Interviewer: The target is a DUF4325 domain-containing protein from Clostridium intestinale, possibly just one domain of it: MKIKIGFENEDGSEEIKVFESLKLKGRALRRYLEVQDVLEDAQRVGTFNTSHFDLMMEFIVECFGNKFTTDELLDGVDIEDIYLHYKTLSKEIQDKTTKKMKNISKN

The starting design is a 65-residue minibinder: SPETQLKMQVYWEFVKAAPETSQGVKDFFDAAIAQNPEFAELLEEAKPRMIEAFEDHQAFLEENQ

Predicted starting complex, target first:
């Protein structure tokens, strides 16, 4: 998976850098399941807040090998795209770890 | 704020629903607006932003396979 992040240059212009995710193996699956448990619990009780959004960003950064920080992600990517990046990583991990068909969206 | 919290929760629900087409995104937000009438104005503003982001995201993934 690849994502674009905008970085502000010293002259105020923006440079777009493209990053590629790591090969997502069993460690990424285990981390994904941990993150999903926290986010689903927060949704269930209606307590989804900035700390859960931060957890989504931490997961993205980890999947990209810490090549950028959560602050760089937050500053260089629109919020809608951050959610879409998490969605795409979630699908990639699910597709690689199971015999399940493409487009499975469960738990 | 309650508005910010609702928007964040709706966007998380969007991730879970994982619509795969622009029509799916439209349908998701129409349902969210109907379910949250007190926040309809906020969600009506969010709907076209997410549709545009979704379409751009799909195009980028296709280009960078």
């Amino acid at each position: 998976m690849k994502i674009k992040i905008g970085f502000e240059n010293e002259d105020g212009s923006e440079e777009i850098k493209v990053f590629e995710s790591l090969k997502l193996k069993g460690r990424a699956l285990r981390r994904y399941l941990e993150v999903q448990d926290v986010l689903e619990d927060a949704q269930r009780v209606g307590t989804f807040n900035t700390s859960h959004f931060d957890l989504m960003m931490e997961f993205i950064v980890e999947c990209f090998g810490n090549k950028f920080t959560t602050d760089e992600l937050l500053d260089g990517v629109d919020i809608e795209d951050i959610y879409l990046h998490y969605k795409t990583l979630s699908k990639e991990i699910q597709d690689k770890t199971t015999k399940k068909m493409k487009n499975i969206s469960k738990n | 704020s309650p508005e910010t919290q609702l928007k964040m929760q709706v966007y998380w629900e969007f991730v879970k629903a994982a619509p795969e087409t622009s029509q799916g995104v439209k349908d998701f937000f129409d349902a969210a607006i109907a379910q949250n009438p007190e926040f309809a104005e906020l969600l009506e503003e969010a709907k076209p932003r997410m549709i545009e982001a979704f379409e751009d995201h799909q195009a980028f993934l296709e280009e960078n396979q």

How does it sit on the target?

Designer: Mainly through helix 1. The binder's Met8, Tyr11, Trp12 and Val15 lie against a surface that includes the target's Leu39, Phe48, Tyr83 and Tyr86. The following loop passes the target's Lys87 and Lys91, while helix 3 runs from the target's Glu80 and Leu84 to a strand near its N-terminus. All structures and binding effects here are computed predictions, with no experimental measurement behind them.

Interviewer: Each variant is compared with the parent, the best design so far. What does W12V do in helix 1?

Designer: Predicted affinity falls sharply. Trp12 rests against the target's Gln36, Leu39, Gln43, Phe48, Met56 and Tyr86, and hydrogen-bonds to Gln43. With valine, the model cannot place the binder reliably. Such a short side chain probably leaves much of that surface uncovered.

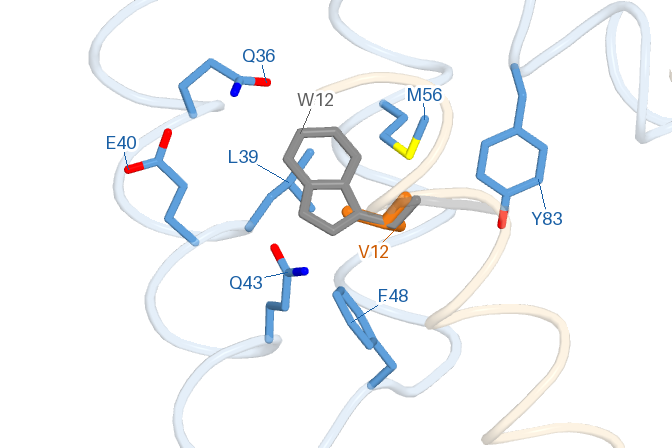
W12V beside the target's Leu39, Gln43, Phe48 and Met56, with the old side chain gray, the new one orange and target residues blue. Only one of the repeated predictions is pictured each time, with dashes for its possible hydrogen bonds; the description keeps to bonds found in a majority of the models.

Interviewer: And R49S, in helix 3?

Designer: The predicted effect is negative. Arg49 lies against the target's Glu80, which serine hardly reaches, and the binder's Lys16 also loses contact with the target's Glu40. A new hydrogen bond from the binder's Glu13 to Gln43 does not make up the difference. A long, positive side chain seems better suited to Glu80.

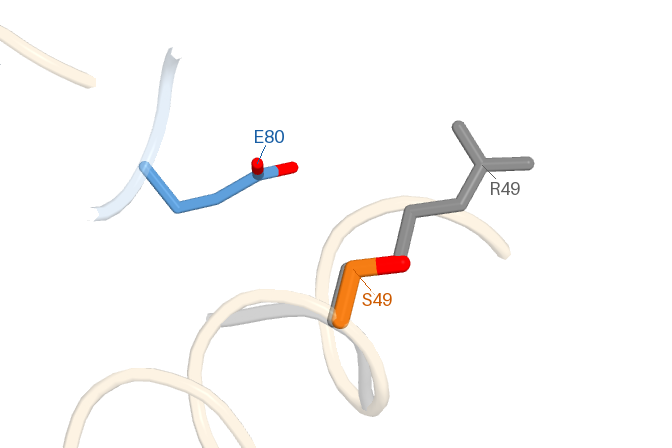
R49S with the target's Glu80.

Interviewer: What happens with W12Y?

Designer: Predicted affinity rises. Tyrosine gives up tryptophan's contacts with the target's Met56 and Tyr86 and its hydrogen bond to Gln43, but still packs against Leu39, Gln43 and Phe48, and now hydrogen-bonds to Gln36 and Glu40. Nearby, the binder's Lys16 forms a salt bridge with Glu40, and its Glu13 hydrogen-bonds to Gln43. A ring tipped with a hydroxyl apparently suits this partly greasy, partly polar site. This variant becomes the parent.

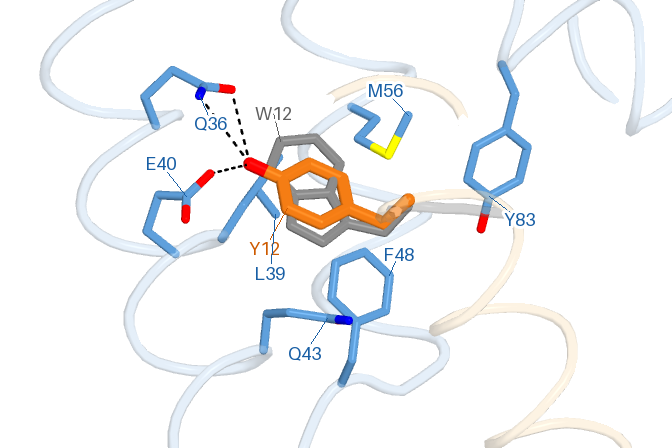
W12Y among the target's Gln36, Leu39, Glu40, Gln43 and Phe48.

Interviewer: How does M8R, a helical turn earlier, compare?

Designer: It is far inferior by the score. Met8 fits against the target's Phe48, Asn49 and Thr50, whereas arginine keeps only Phe48. The binder's Gln5 also loses its hydrogen bond to the Phe48 backbone. Methionine is flexible and nonpolar, and a bulky charged tip is probably hard to accommodate in its place.

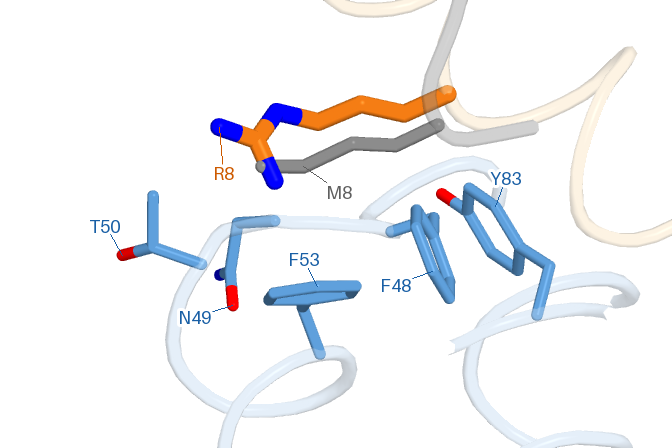
M8R near the target's Phe48, Asn49 and Thr50.

Interviewer: What about R49H?

Designer: That substitution is predicted to impair binding. In this parent, Arg49 both packs against the target's Glu80 and forms a salt bridge with it, while histidine only grazes it. Other contacts shift, with the binder's Ala53 now meeting Glu80, but the likeliest explanation is that histidine, shorter and mostly neutral, lacks arginine's reach and charge, as serine does.

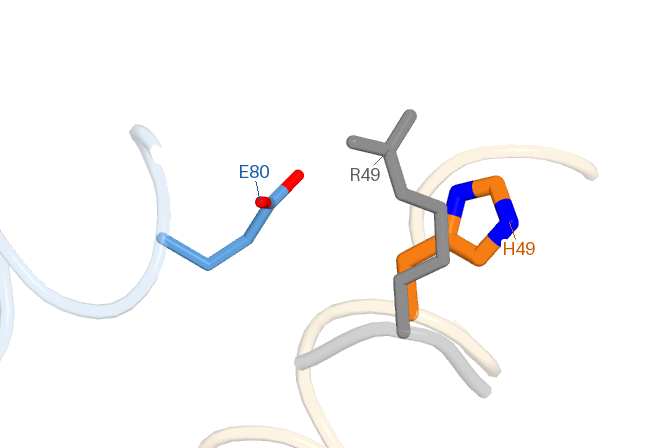
R49H with the target's Glu80.

Interviewer: Back in helix 1, how does Y11Q fare?

Designer: The predicted effect is strongly negative. Tyr11 packs against the target's Ile79, Glu80 and Tyr83 and hydrogen-bonds to Glu80. The glutamine variant has no dependable modelled placement, so its contacts cannot be read. Glutamine can form hydrogen bonds too, which suggests that the ring's broad packing surface matters.

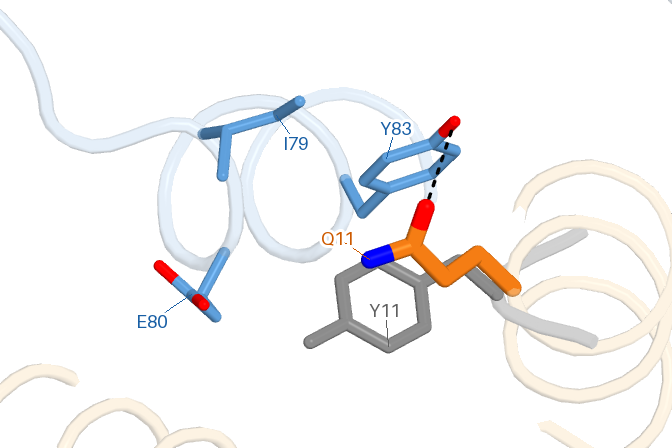
Y11Q beside the target's Ile79, Glu80 and Tyr83.

Interviewer: What does the charge reversal K16D do?

Designer: Predicted affinity falls. Lys16 forms a salt bridge with the target's Glu40, and aspartate puts a negative charge beside that same acid. The binder's Tyr12 also loses its hydrogen bond and packing with Glu40, so repulsion may be disturbing the neighboring contacts too.

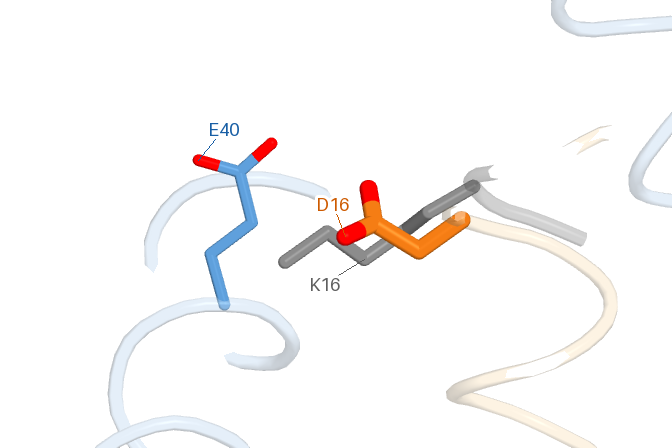
K16D with the target's Glu40.

Interviewer: And A18Q, in the loop after helix 1?

Designer: It is predicted to improve binding. Alanine only brushes the target's Lys87. Glutamine hydrogen-bonds to both the backbone and side chain of Lys87, and packs against it and Lys91. The binder's Phe14 and Pro19 also gain contact with Lys87, and its Gln9 with Phe48. An amide can both donate and accept hydrogen bonds, which plausibly helps secure this loop. The parent now carries W12Y and A18Q.

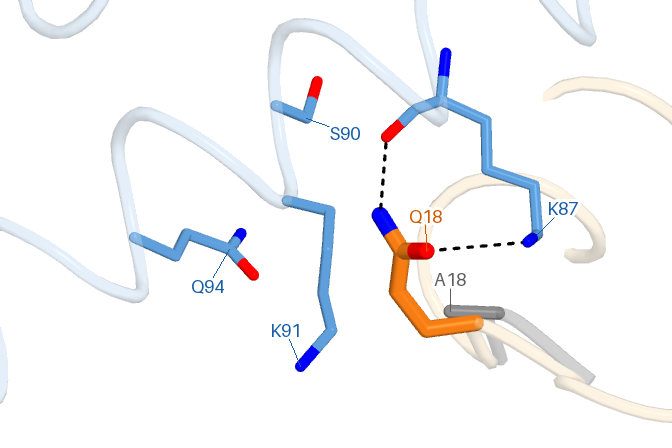
A18Q near the target's Lys87, Ser90 and Lys91.

Interviewer: What comes of K7E, early in helix 1?

Designer: Predicted affinity is essentially unchanged. Lys7 has only a marginal contact with the target's Glu80, and glutamate makes no lasting contact. The binder's Met8 loses a backbone hydrogen bond to Tyr83, and its Gln9 leaves Phe48, without evident cost. The parent keeps lysine.

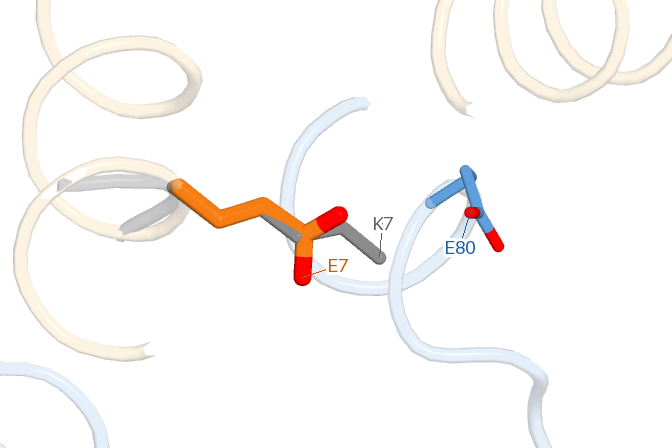
K7E with the target's Glu80.

Interviewer: How about Y12N?

Designer: By the score, it is much inferior to the parent. Asparagine retains only the target's Phe48, losing tyrosine's hydrogen bonds to Gln36 and Glu40 and the rest of its packing. The binder's Met8 and Lys16 lose contacts as well. Asparagine is polar, but presumably too short to span this site.

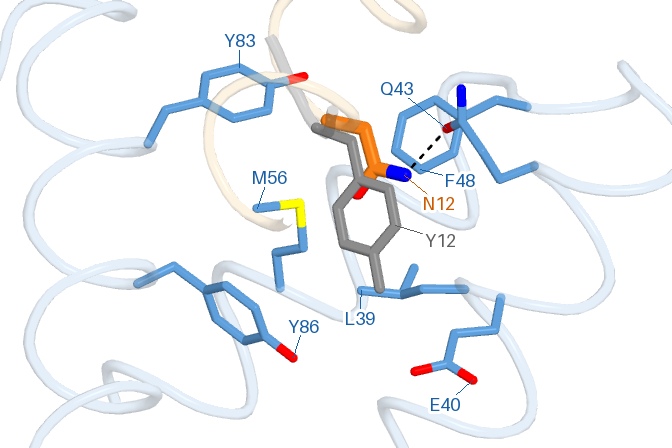
Y12N among the target's Leu39, Glu40, Gln43 and Phe48.

Interviewer: And F14R, further along that helix?

Designer: Predicted affinity falls steeply. Phe14 lies against the target's Leu84 and Lys87, and with arginine no convincing bound arrangement emerges. I can only infer the cause: the substitution removes a hydrophobic partner for Leu84 and could bring a positive charge close to Lys87.

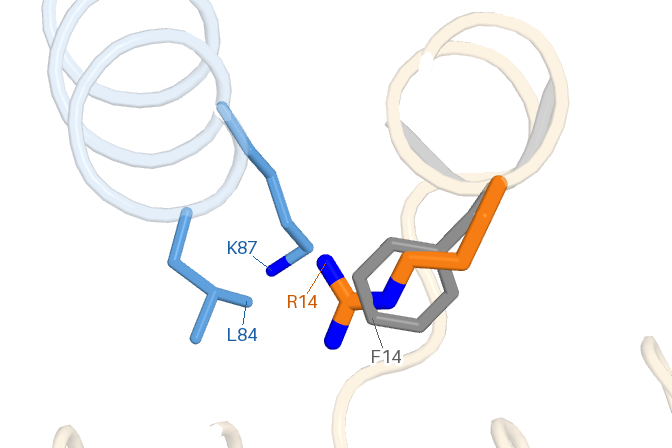
F14R beside the target's Leu84 and Lys87.

Interviewer: What is the effect of Q18G in the loop?

Designer: The predicted effect is negative. Glycine loses glutamine's hydrogen bonds to the target's Lys87 and its packing against Lys91, leaving only a faint touch on Lys87. The binder's Phe14 and Pro19 also lose Lys87, and its Phe54 loses Leu84. As with alanine, there seems to be too little side chain to hold the loop against the target.

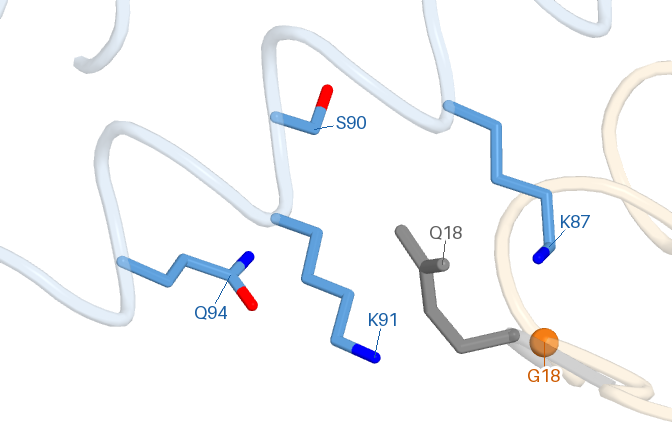
Q18G near the target's Lys87, Ser90 and Lys91.

Interviewer: Where does Y11W leave the design?

Designer: It is inferior by the score. Tryptophan keeps the target's Tyr83, but loses tyrosine's contacts with Ile79 and Glu80, including the hydrogen bond. The binder's Arg49 stops packing against Glu80, and its Met8 loses the backbone hydrogen bond to Tyr83. Being aromatic is apparently not enough here; tyrosine's shape and hydroxyl seem to count.

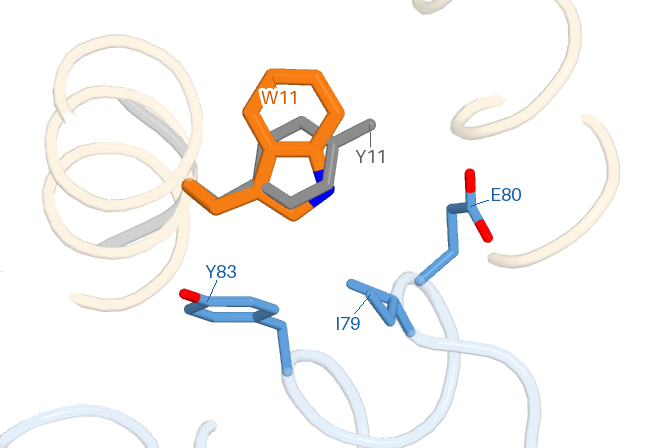
Y11W beside the target's Ile79, Glu80 and Tyr83.

Interviewer: What about F60L, near the end of helix 3?

Designer: The substitution is predicted to impair binding. Phe60 covers the target's strand residues Lys2, Ile3, Lys4 and Val18, while leucine just skims Lys2 and Lys4. Both side chains are hydrophobic, so the difference probably lies in the reach and flat face of the ring.

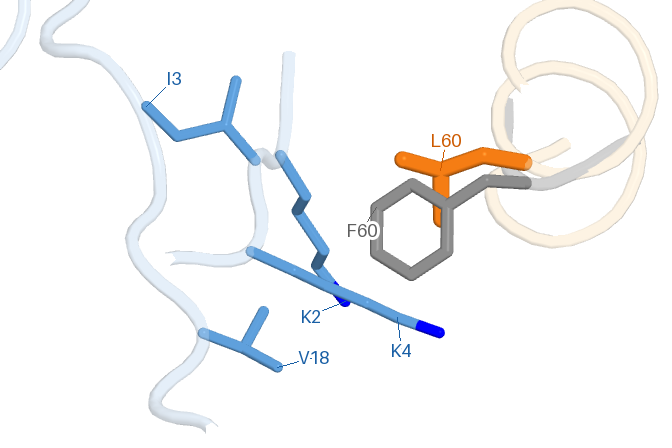
F60L with the target's Lys2, Ile3, Lys4 and Val18.

Interviewer: And K7L?

Designer: The predicted effect is neutral. Lysine's slight contact with the target's Glu80 disappears, and leucine finds no steady partner. With positive, negative and nonpolar side chains all faring alike, position 7 appears to contribute little to the interface. Lysine stays.

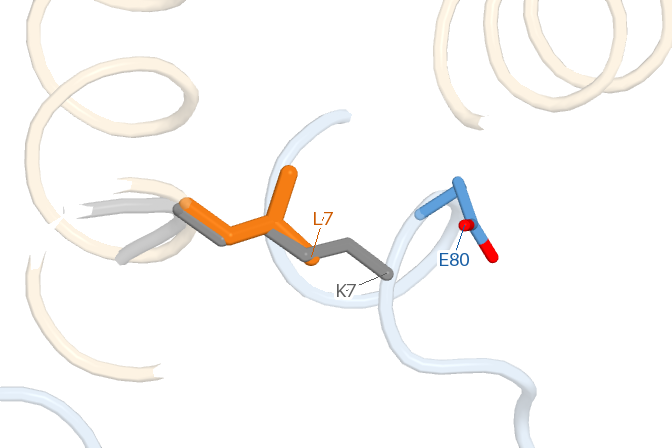
K7L with the target's Glu80.

Interviewer: How does Y12E turn out?

Designer: Predicted affinity falls a long way. Like asparagine, glutamate keeps only the target's Phe48 and loses the hydrogen bonds to Gln36 and Glu40. The binder's Gln5 also loses its bond to the Gly46 backbone, and its Met8 loses Asn49 and Tyr83. A negative charge near Glu40 may hurt, but the missing ring is what this variant shares with valine and asparagine.

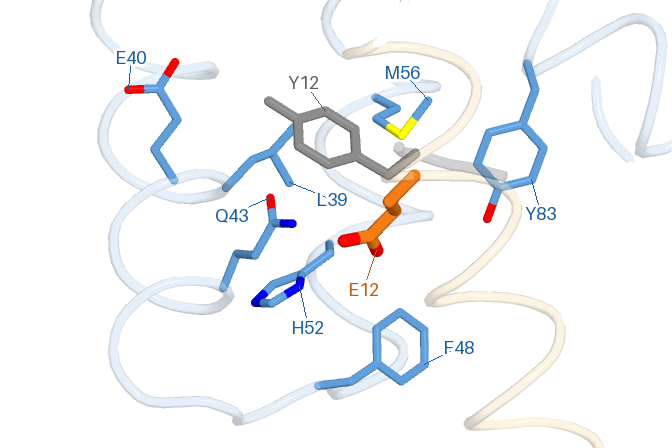
Y12E among the target's Leu39, Glu40, Gln43 and Phe48.

Interviewer: What does K16T do?

Designer: It is about level with the parent by the score. Lys16 has a salt bridge with the target's Glu40 and a hydrogen bond to Gln43, while threonine makes only glancing contact with either. The contacts alone do not explain why that costs so little. Taken with K16D, it suggests that avoiding a negative charge matters more than keeping a positive one. The parent retains Lys16.

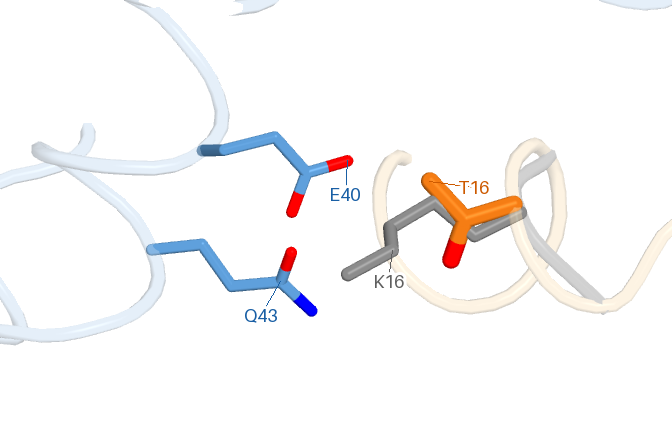
K16T with the target's Glu40 and Gln43.

Interviewer: And Y11R?

Designer: It is predicted to impair binding. Arginine still packs against the target's Ile79 and Tyr83, and replaces tyrosine's hydrogen bond to Glu80 with a salt bridge. The binder's Ala53 gains contact with Glu80, while its Met8 loses the backbone hydrogen bond to Tyr83. The new contacts look reasonable and do not fully account for the outcome, though a flexible chain may fill this site less well than tyrosine's rigid ring.

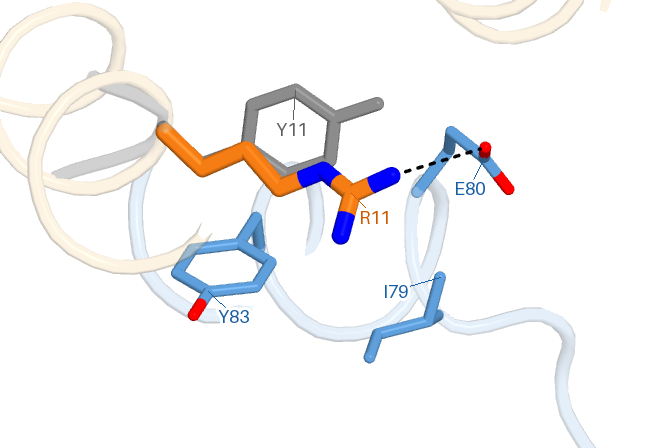
Y11R beside the target's Ile79, Glu80 and Tyr83.

Interviewer: How does V15E, in helix 1, compare?

Designer: The predicted effect is heavily negative. Val15 nestles against the target's Tyr83, Tyr86 and Lys87, and with glutamate the binder has no trustworthy modelled position. Burying a charge against those aromatic rings is probably costly, even with a lysine nearby.

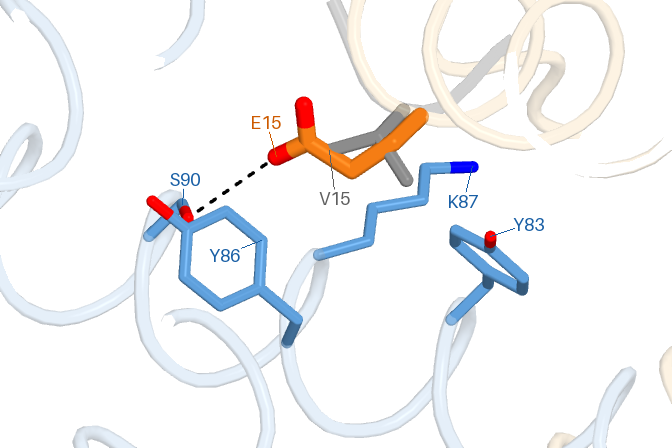
V15E near the target's Tyr83, Tyr86 and Lys87.

Interviewer: Which design comes out best overall?

Designer: The one carrying W12Y and A18Q. It is far superior to the start by the score, and its interface is predicted with confidence. Its sequence is: SPETQLKMQVYYEFVKAQPETSQGVKDFFDAAIAQNPEFAELLEEAKPRMIEAFEDHQAFLEENQ

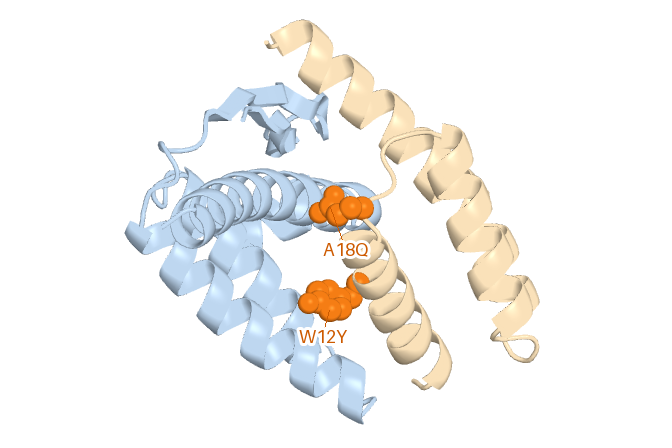
The whole final complex, with the target pale blue, the binder pale orange and the side chains that differ from the start as orange spheres.

Interviewer: So what does this target want from a binder?

Designer: The predictions favor a closely fitted helix 1, carried by positions 8, 11, 12, 14 and 15. Of the side chains tried, they prefer methionine at 8 against the target's Phe48 loop, phenylalanine at 14 against Leu84, and valine at 15 against Tyr83 and Tyr86. At both 11 and 12 they favor tyrosine, which combines packing with hydrogen bonds to the target's Glu80 on one side and its Gln36 and Glu40 on the other.

Around that core, they favor glutamine at 18 to engage the target's Lys87, arginine at 49 to pair with Glu80, and phenylalanine at 60 to cover the strand residues. Position 7 looks tolerant, and 16 accepts threonine as well as lysine. They argue against charged replacements in the core, a nonaromatic residue at 12, an acid at 16 beside the target's Glu40, and shorter side chains at 18, 49 or 60.